Researcher: Which surface does this minibinder cover on At5g54067, a B3 domain-containing protein from Brassicaceae?

The target sequence is MNYNDPLEPAMIITKVLSKSDIVGNVVLPKAEVMSVLTRMNVNDQDLLNGVEVQVDDIMEDDLYTVTLKVSGIDKPKYYFGTGWSTMKHSLDLSEGDVLKLYWSHLDNKFVVLNFQYSVLPLMIPV

The starting binder is QSFPKLNDEELFRYLQTLESKIEELEKEGEVLSEEELKLIFDTDYIIIVFHQAKKSKSPELREFAEKVKQKYKAFKKRQKEMRAALQ

Predicted structure:
């Protein structure tokens, strides 16, 4: 374990945004969310009601509040509900963009990483 | 992909190096592709450096980090504008 590293790989969520993520709520990768939840001390039952989290865009000095939710117990989908529409618009996110979030356990917030570097593996929509 | 925690001296040195690189590229006036910028600048690391410097108890470091952040943002904006003008 690296004592001088406040950031761990298990604290990153990366999503290549689909059309449905842009039109509706963003669905987050289950394995990455579950790893972050361990660090957040929240469980699926908390997420059924929704857990407000902050998302800090260090580069633009914007702070968003979104609700992290789960759609159910049997085949859970983890997503941002309330607040996602404002965040995606302010960040000018489109289908194919990469949303990369780092959970800072010391600050209890996500930090937005690298939105615009990833080359899409598929055709870029217009 | 672990990001090391830097002390104030390390943060200051990194920010000075970043500022110097930006100034060098601005002086040269070259238009760089996104791939070339990606090879020169590790953007995730830079964001984490700004994040850590923002939390510093040193007002001097916090002020310097904000200055360098604004230079970095302006540089990337100008690069994007110059690329668009060439296309």
């Amino acid at each position: 374990m690296n004592y001088n590293d406040p950031l761990e790989p298990a604290m990153i969520i990366t999503k290549v945004l689909s059309k449905s993520d842009i039109v509706g709520n963003v669905v987050l990768p289950k394995a990455e969310v579950m790893s972050v939840l361990t660090r957040m001390n929240v469980n699926d039952q908390d997420l059924l009601n929704g857990v407000e989290v902050q998302v800090d865009d260090i580069m633009e000095d914007d702070l968003y509040t979104v609700t992290l939710k789960v759609s159910g117990i049997d085949k859970p989908k983890y997503y941002f509900g309330t607040g996602w529409s404002t965040m995606k618009h302010s960040l000018d996110l489109s289908e194919g963009d990469v949303l990369k979030l780092y959970w800072s356990h010391l600050d209890n917030k996500f930090v937005v990483l690298n939105f615009q570097y990833s080359v899409l593996p598929l055709m870029i929509p217009v | 992909q672990s990001f090391p925690k830097l002390n104030d001296e390390e943060l200051f040195r990194y920010l000075q190096t970043l500022e110097s690189k930006i100034e060098e590229l601005e002086k040269e006036g070259e238009v760089l592709s996104e791939e070339e910028l990606k090879l020169i600048f590790d953007t995730d690391y830079i964001i984490i450096v700004f994040h850590q410097a923002k939390k510093s108890k040193s007002p001097e470091l916090r002020e310097f980090a904000e200055k360098v952040k604004q230079k970095y943002k302006a540089f990337k904006k100008r690069q994007k504008e110059m690329r668009a003008a060439l296309q």

Modeller: It lies across the target's strand residues I12, K100 and V111, the helical stretch from I58 to E60, and loop residues including D107, L113, N114 and Y117. Every structure and binding effect discussed here is a computational prediction, not a measurement.

Researcher: Take the starting binder as the template. Its E35, in helix 2, has no steady target contact. Does E35D make it stickier?

Modeller: No, it is predicted to be about equally sticky. D35 makes no lasting contact either, so shortening this acid probably matters little. The template stays.

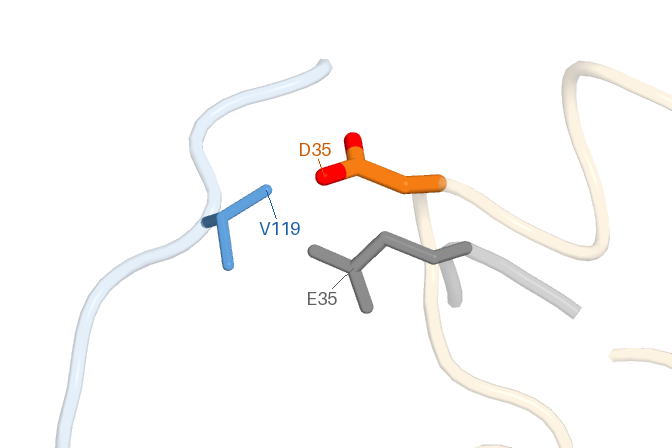
E35D near target V119, with the old side chain gray, the new one orange and target residues blue. In every panel, a dashed line is a polar contact in that particular model; only those that persist from model to model count as bonds in the text.

Researcher: Binder T43, in helix 3, also lacks a steady contact. Evaluate the effect of T43F on affinity.

Modeller: Predicted affinity increases. F43 packs against target N114 and the pose shifts. The ring probably reaches surface that threonine was too short to cover. T43F joins the template.

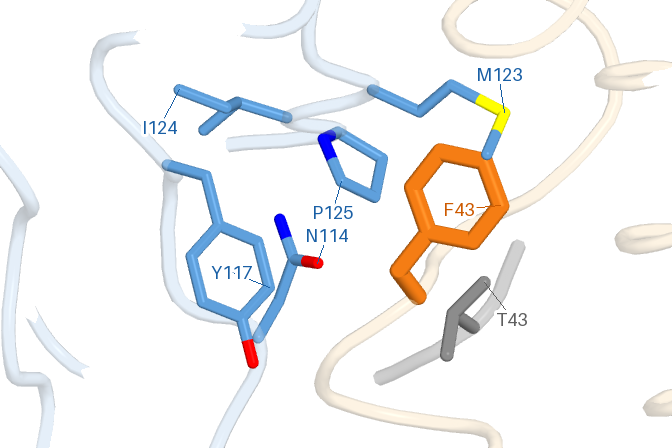
T43F with target N114, Y117 and M123.

Researcher: E10, in the binder's helix 1, has no regular partner on the target. Does E10R improve or worsen binding?

Modeller: It worsens predicted binding. The binder repositions, and R10 only grazes target D5, without a steady salt bridge. That contact doesn't explain the loss, and the template keeps E10.

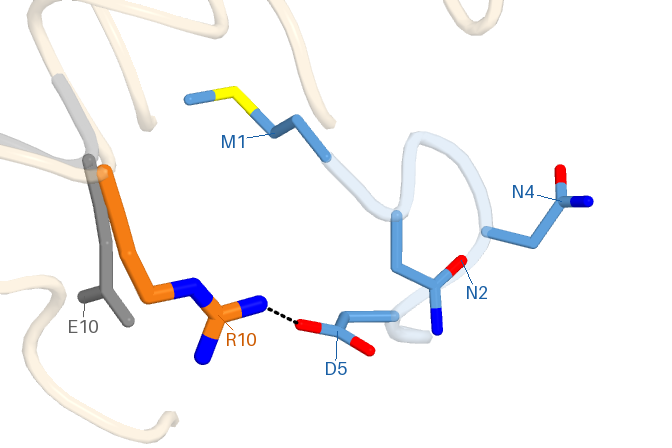
E10R with target N2, N4 and D5.

Researcher: Binder L6 sits in a loop, without lasting target contact. Does L6F make the binder stickier?

Modeller: No, much less sticky in the prediction, so L6 stays. F6 finds no partner and the pose changes. The ring might disturb the binder's own packing, but the contacts offer no explanation.

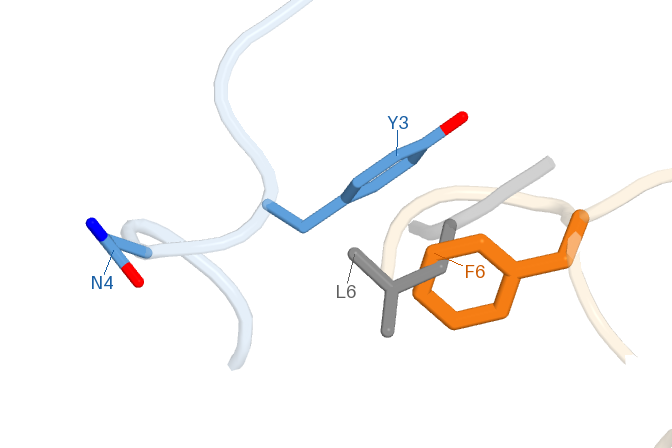
L6F with target Y3 and N4.

Researcher: Binder D44, in helix 3, packs on target K100 and L113, forms a salt bridge with K100 and hydrogen-bonds to the N114 backbone. How does D44G affect affinity?

Modeller: Computed affinity falls sharply. G44 merely brushes target L7 and L113, and the pose shifts. Losing both polar links is the likely cost, and glycine may also loosen the helix. D44 is retained.

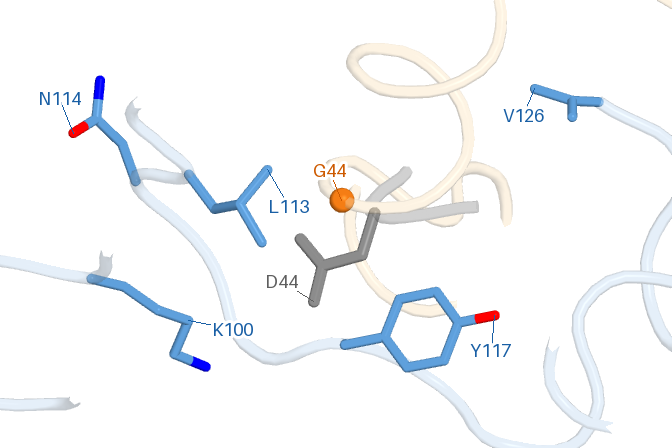
D44G with target K100, L113 and N114.

Researcher: Nearby, the binder's loop residue D42 has no steady target contact. Is D42E better or worse for binding?

Modeller: Worse, by prediction, so D42 remains. E42 makes no lasting contact, though the pose moves. Aspartate just before a helix often stabilizes its first turn, a job glutamate may do less well.

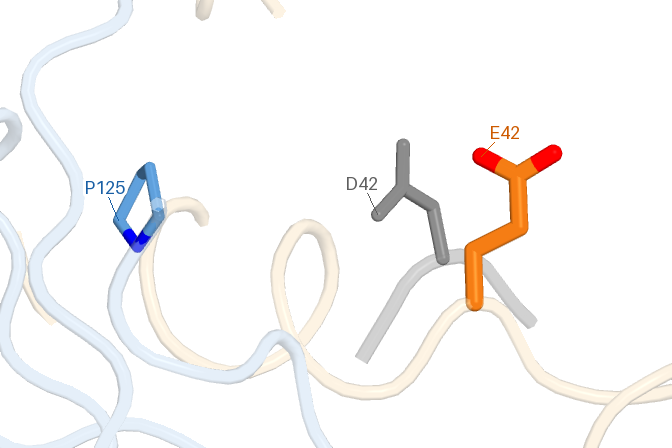
D42E with target P125.

Researcher: E34, in the binder's helix 2, rests against target M123. Does E34I make it stickier?

Modeller: No, the modelled stickiness is about the same. I34 packs on target Y117 instead, while binder D44 loses its hydrogen bond to the N114 backbone. Gain and loss may cancel. The template is unchanged.

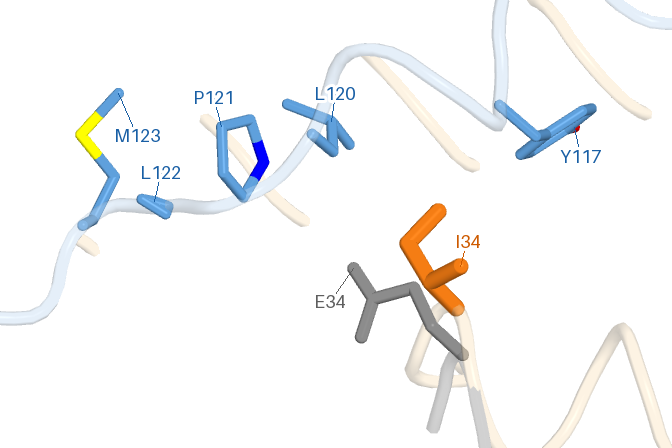
E34I with target Y117 and M123.

Researcher: Binder R13, in helix 1, doesn't consistently touch the target. What does R13Y do to affinity?

Modeller: Predicted affinity decreases. The pose shifts and Y13 gains no steady contact, leaving the cause unclear. R13 stays.

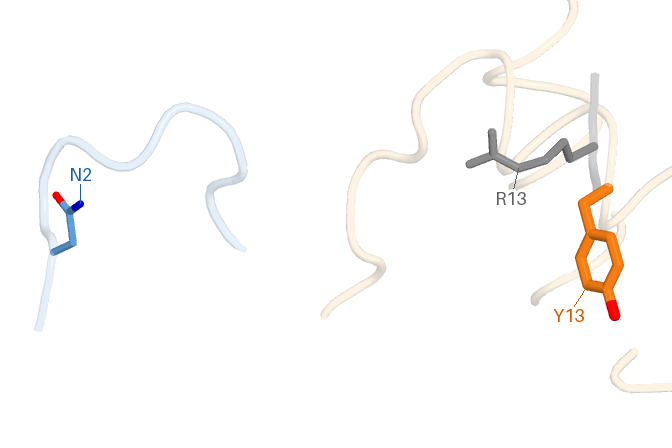
R13Y with target N2.

Researcher: R83, in the binder's helix 4, has no steady contact either. Does R83Y improve or worsen binding?

Modeller: Neither; it looks neutral in the prediction. Despite a shift in pose, Y83 also stays unengaged, so this position probably contributes little. The template keeps R83.

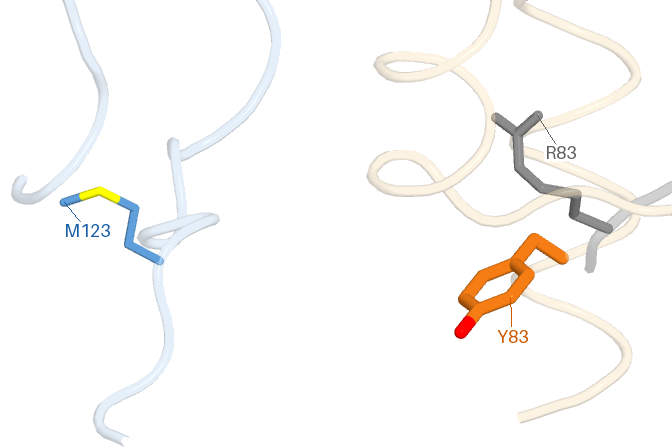
R83Y with target M123.

Researcher: Binder K73, also in helix 4, packs on target M59, hydrogen-bonds to its backbone and forms a salt bridge with E60. Is K73Y stickier?

Modeller: No, it is predicted to be far less sticky. The variant has no reliable pose, so its contacts are unknown. Tyrosine lacks the flexible chain and positive tip that presumably let lysine serve both M59 and E60. K73 is kept.

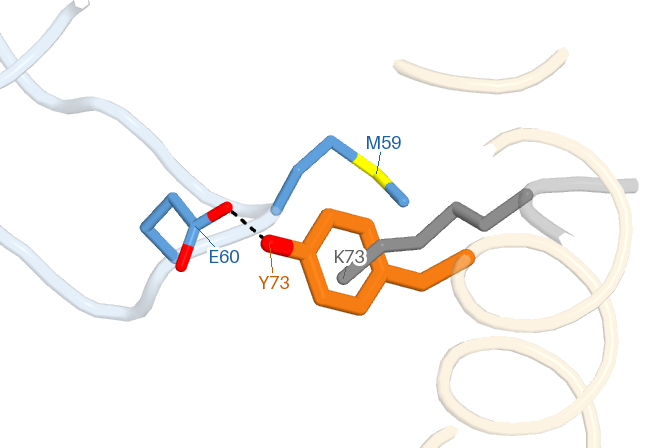
K73Y with target M59 and E60.

Researcher: Binder I47, in helix 3, nestles against target I58, M59, L113 and N114. Evaluate the effect of I47F.

Modeller: Expected affinity drops steeply, and no trustworthy pose emerges. The site is largely hydrophobic, but a rigid ring may be too bulky for the space isoleucine fills. The template keeps I47.

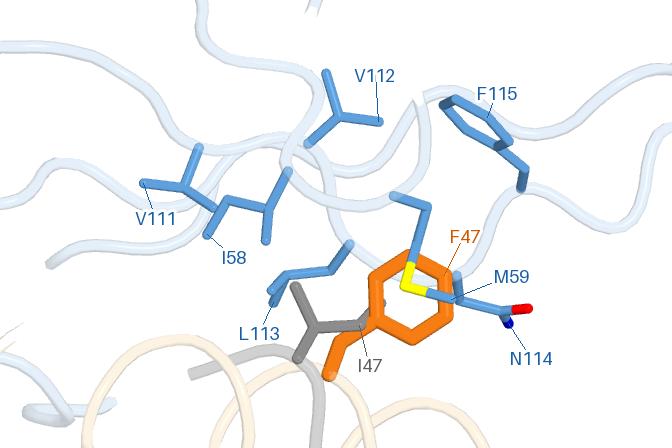
I47F with target I58, M59, L113 and N114.

Researcher: Does I47D, replacing the same isoleucine amid those four target residues, help or harm binding?

Modeller: It greatly harms predicted binding, again without a dependable pose. Burying a charge against hydrophobic side chains is probably costly. Together, the two variants suggest that both shape and nonpolar character matter here, and I47 stays.

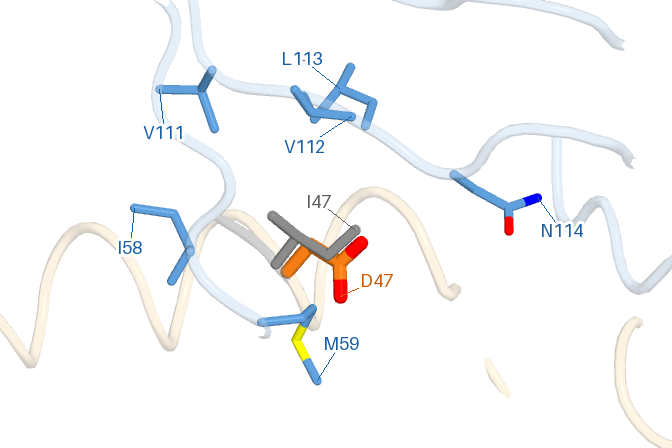
I47D laid onto the template's pose, with target I58, M59, L113 and N114.

Researcher: Back to binder E10, with no steady contact from helix 1. Does E10Y make the binder stickier?

Modeller: No, less sticky, as modelled. Y10 finds no partner, although the shifted pose brings binder Y14 and T17 against target I124. Since arginine also fares worse here, glutamate may help the binder's own structure or charge balance. It remains in the template.

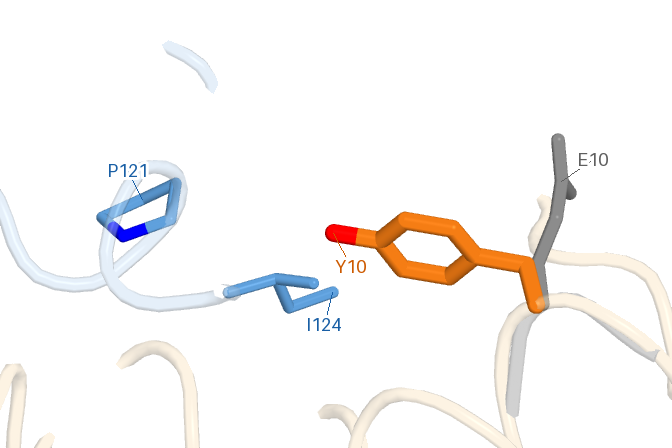
E10Y with target P121 and I124, the old binder laid onto the new pose.

Researcher: K76, in the binder's helix 4, has no lasting target contact. How does K76M affect affinity?

Modeller: Computed affinity increases. M76 packs on target Y117, the pose shifts, and binder K38 gains contact with target V119. A flexible, uncharged side chain probably settles against the aromatic ring more readily than lysine. The template now carries T43F and K76M.

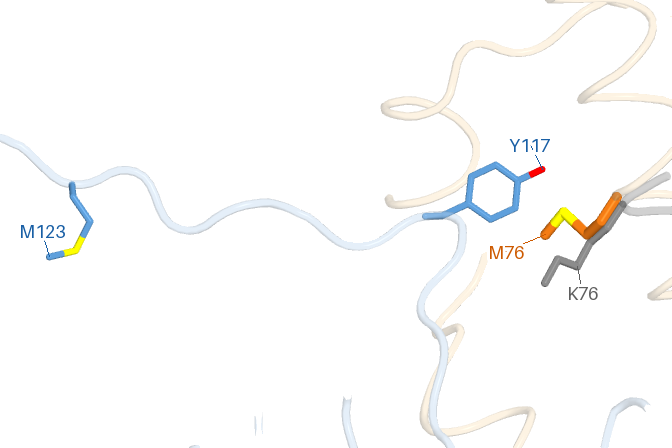
K76M with target Y117 and M123.

Researcher: F3, in the binder's opening loop, packs on target I12, Y102 and L113. Does F3Y improve or worsen binding?

Modeller: It worsens it, in the prediction. Y3 only skims I12 and L113, and binder K38 loses target V119. The added hydroxyl probably fits poorly on this hydrophobic patch. F3 is retained.

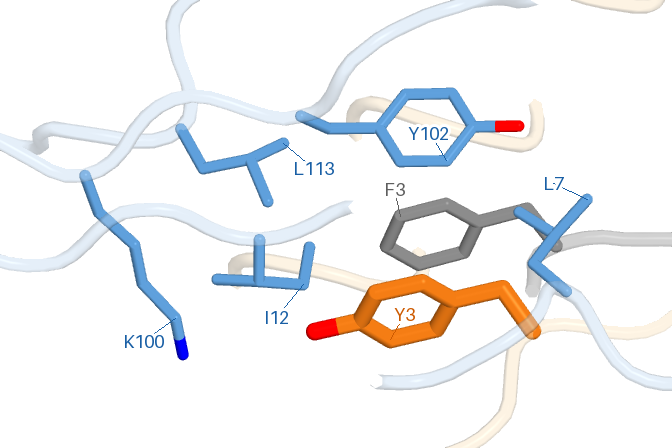
F3Y with target I12, Y102 and L113.

Researcher: Binder H51, in helix 3, packs on target I58 and V111 and hydrogen-bonds to D107. Does H51Y make it stickier?

Modeller: Yes, it is predicted to be stickier. Y51 keeps those contacts, adds packing on target S104 and K109, and hydrogen-bonds to S104 as well. Tyrosine likely suits this mixed site because its ring covers nonpolar surface while its hydroxyl reaches polar partners. H51Y enters the template.

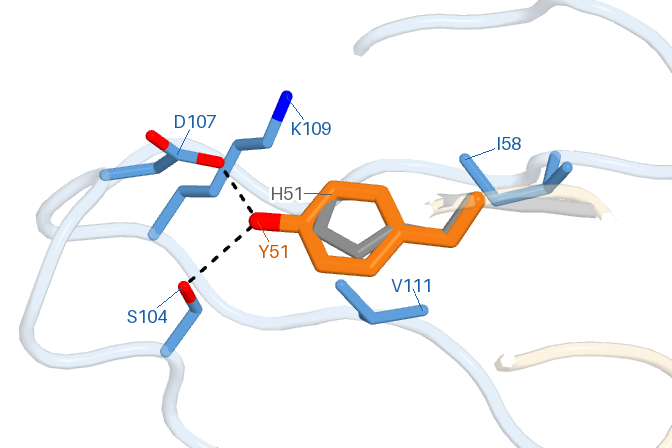
H51Y with target I58, S104, D107, K109 and V111.

Researcher: Which design is best overall?

Modeller: The one combining T43F, K76M and H51Y. Its predicted binding is far better than the starting binder's, and its interface is modelled with confidence.

Its sequence is QSFPKLNDEELFRYLQTLESKIEELEKEGEVLSEEELKLIFDFDYIIIVFYQAKKSKSPELREFAEKVKQKYKAFMKRQKEMRAALQ

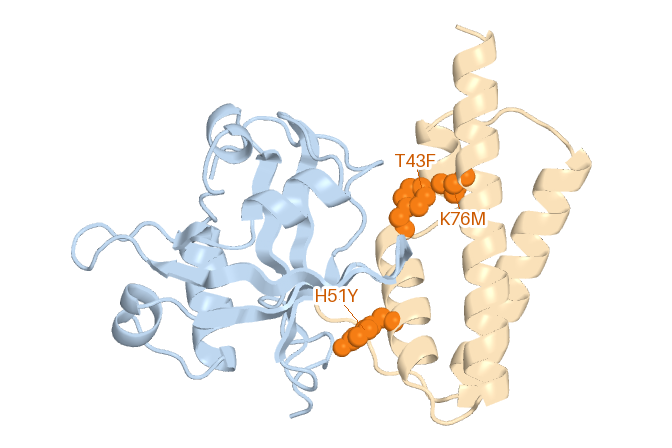
The final complex, with the target pale blue, the binder pale orange and the side chains that differ from the start as orange spheres.

Researcher: So what does this target want from a binder?

Modeller: The predictions favor a closely fitted hydrophobic center: binder I47 against target I58, M59 and L113, and a plain phenyl ring at binder position 3 against target I12, Y102 and L113. Binder I48, F50 and Y72 also pack on this surface, though no variant tests them.

Around that center, they favor matched charges, with binder D44 meeting target K100 and the N114 backbone, and binder K73 meeting target E60 and the M59 backbone. The modelled gains come from extending the coverage: binder F43 and M76 over the target loop holding N114 and Y117, and binder Y51 where hydrophobic surface borders target S104 and D107.

They argue against a ring or an acid at binder position 47, a hydroxyl on F3, and removing the charged side chains of D44 or K73. Positions without steady contacts also need care, since the mutations at binder L6, E10, R13 and D42 all weaken predicted binding.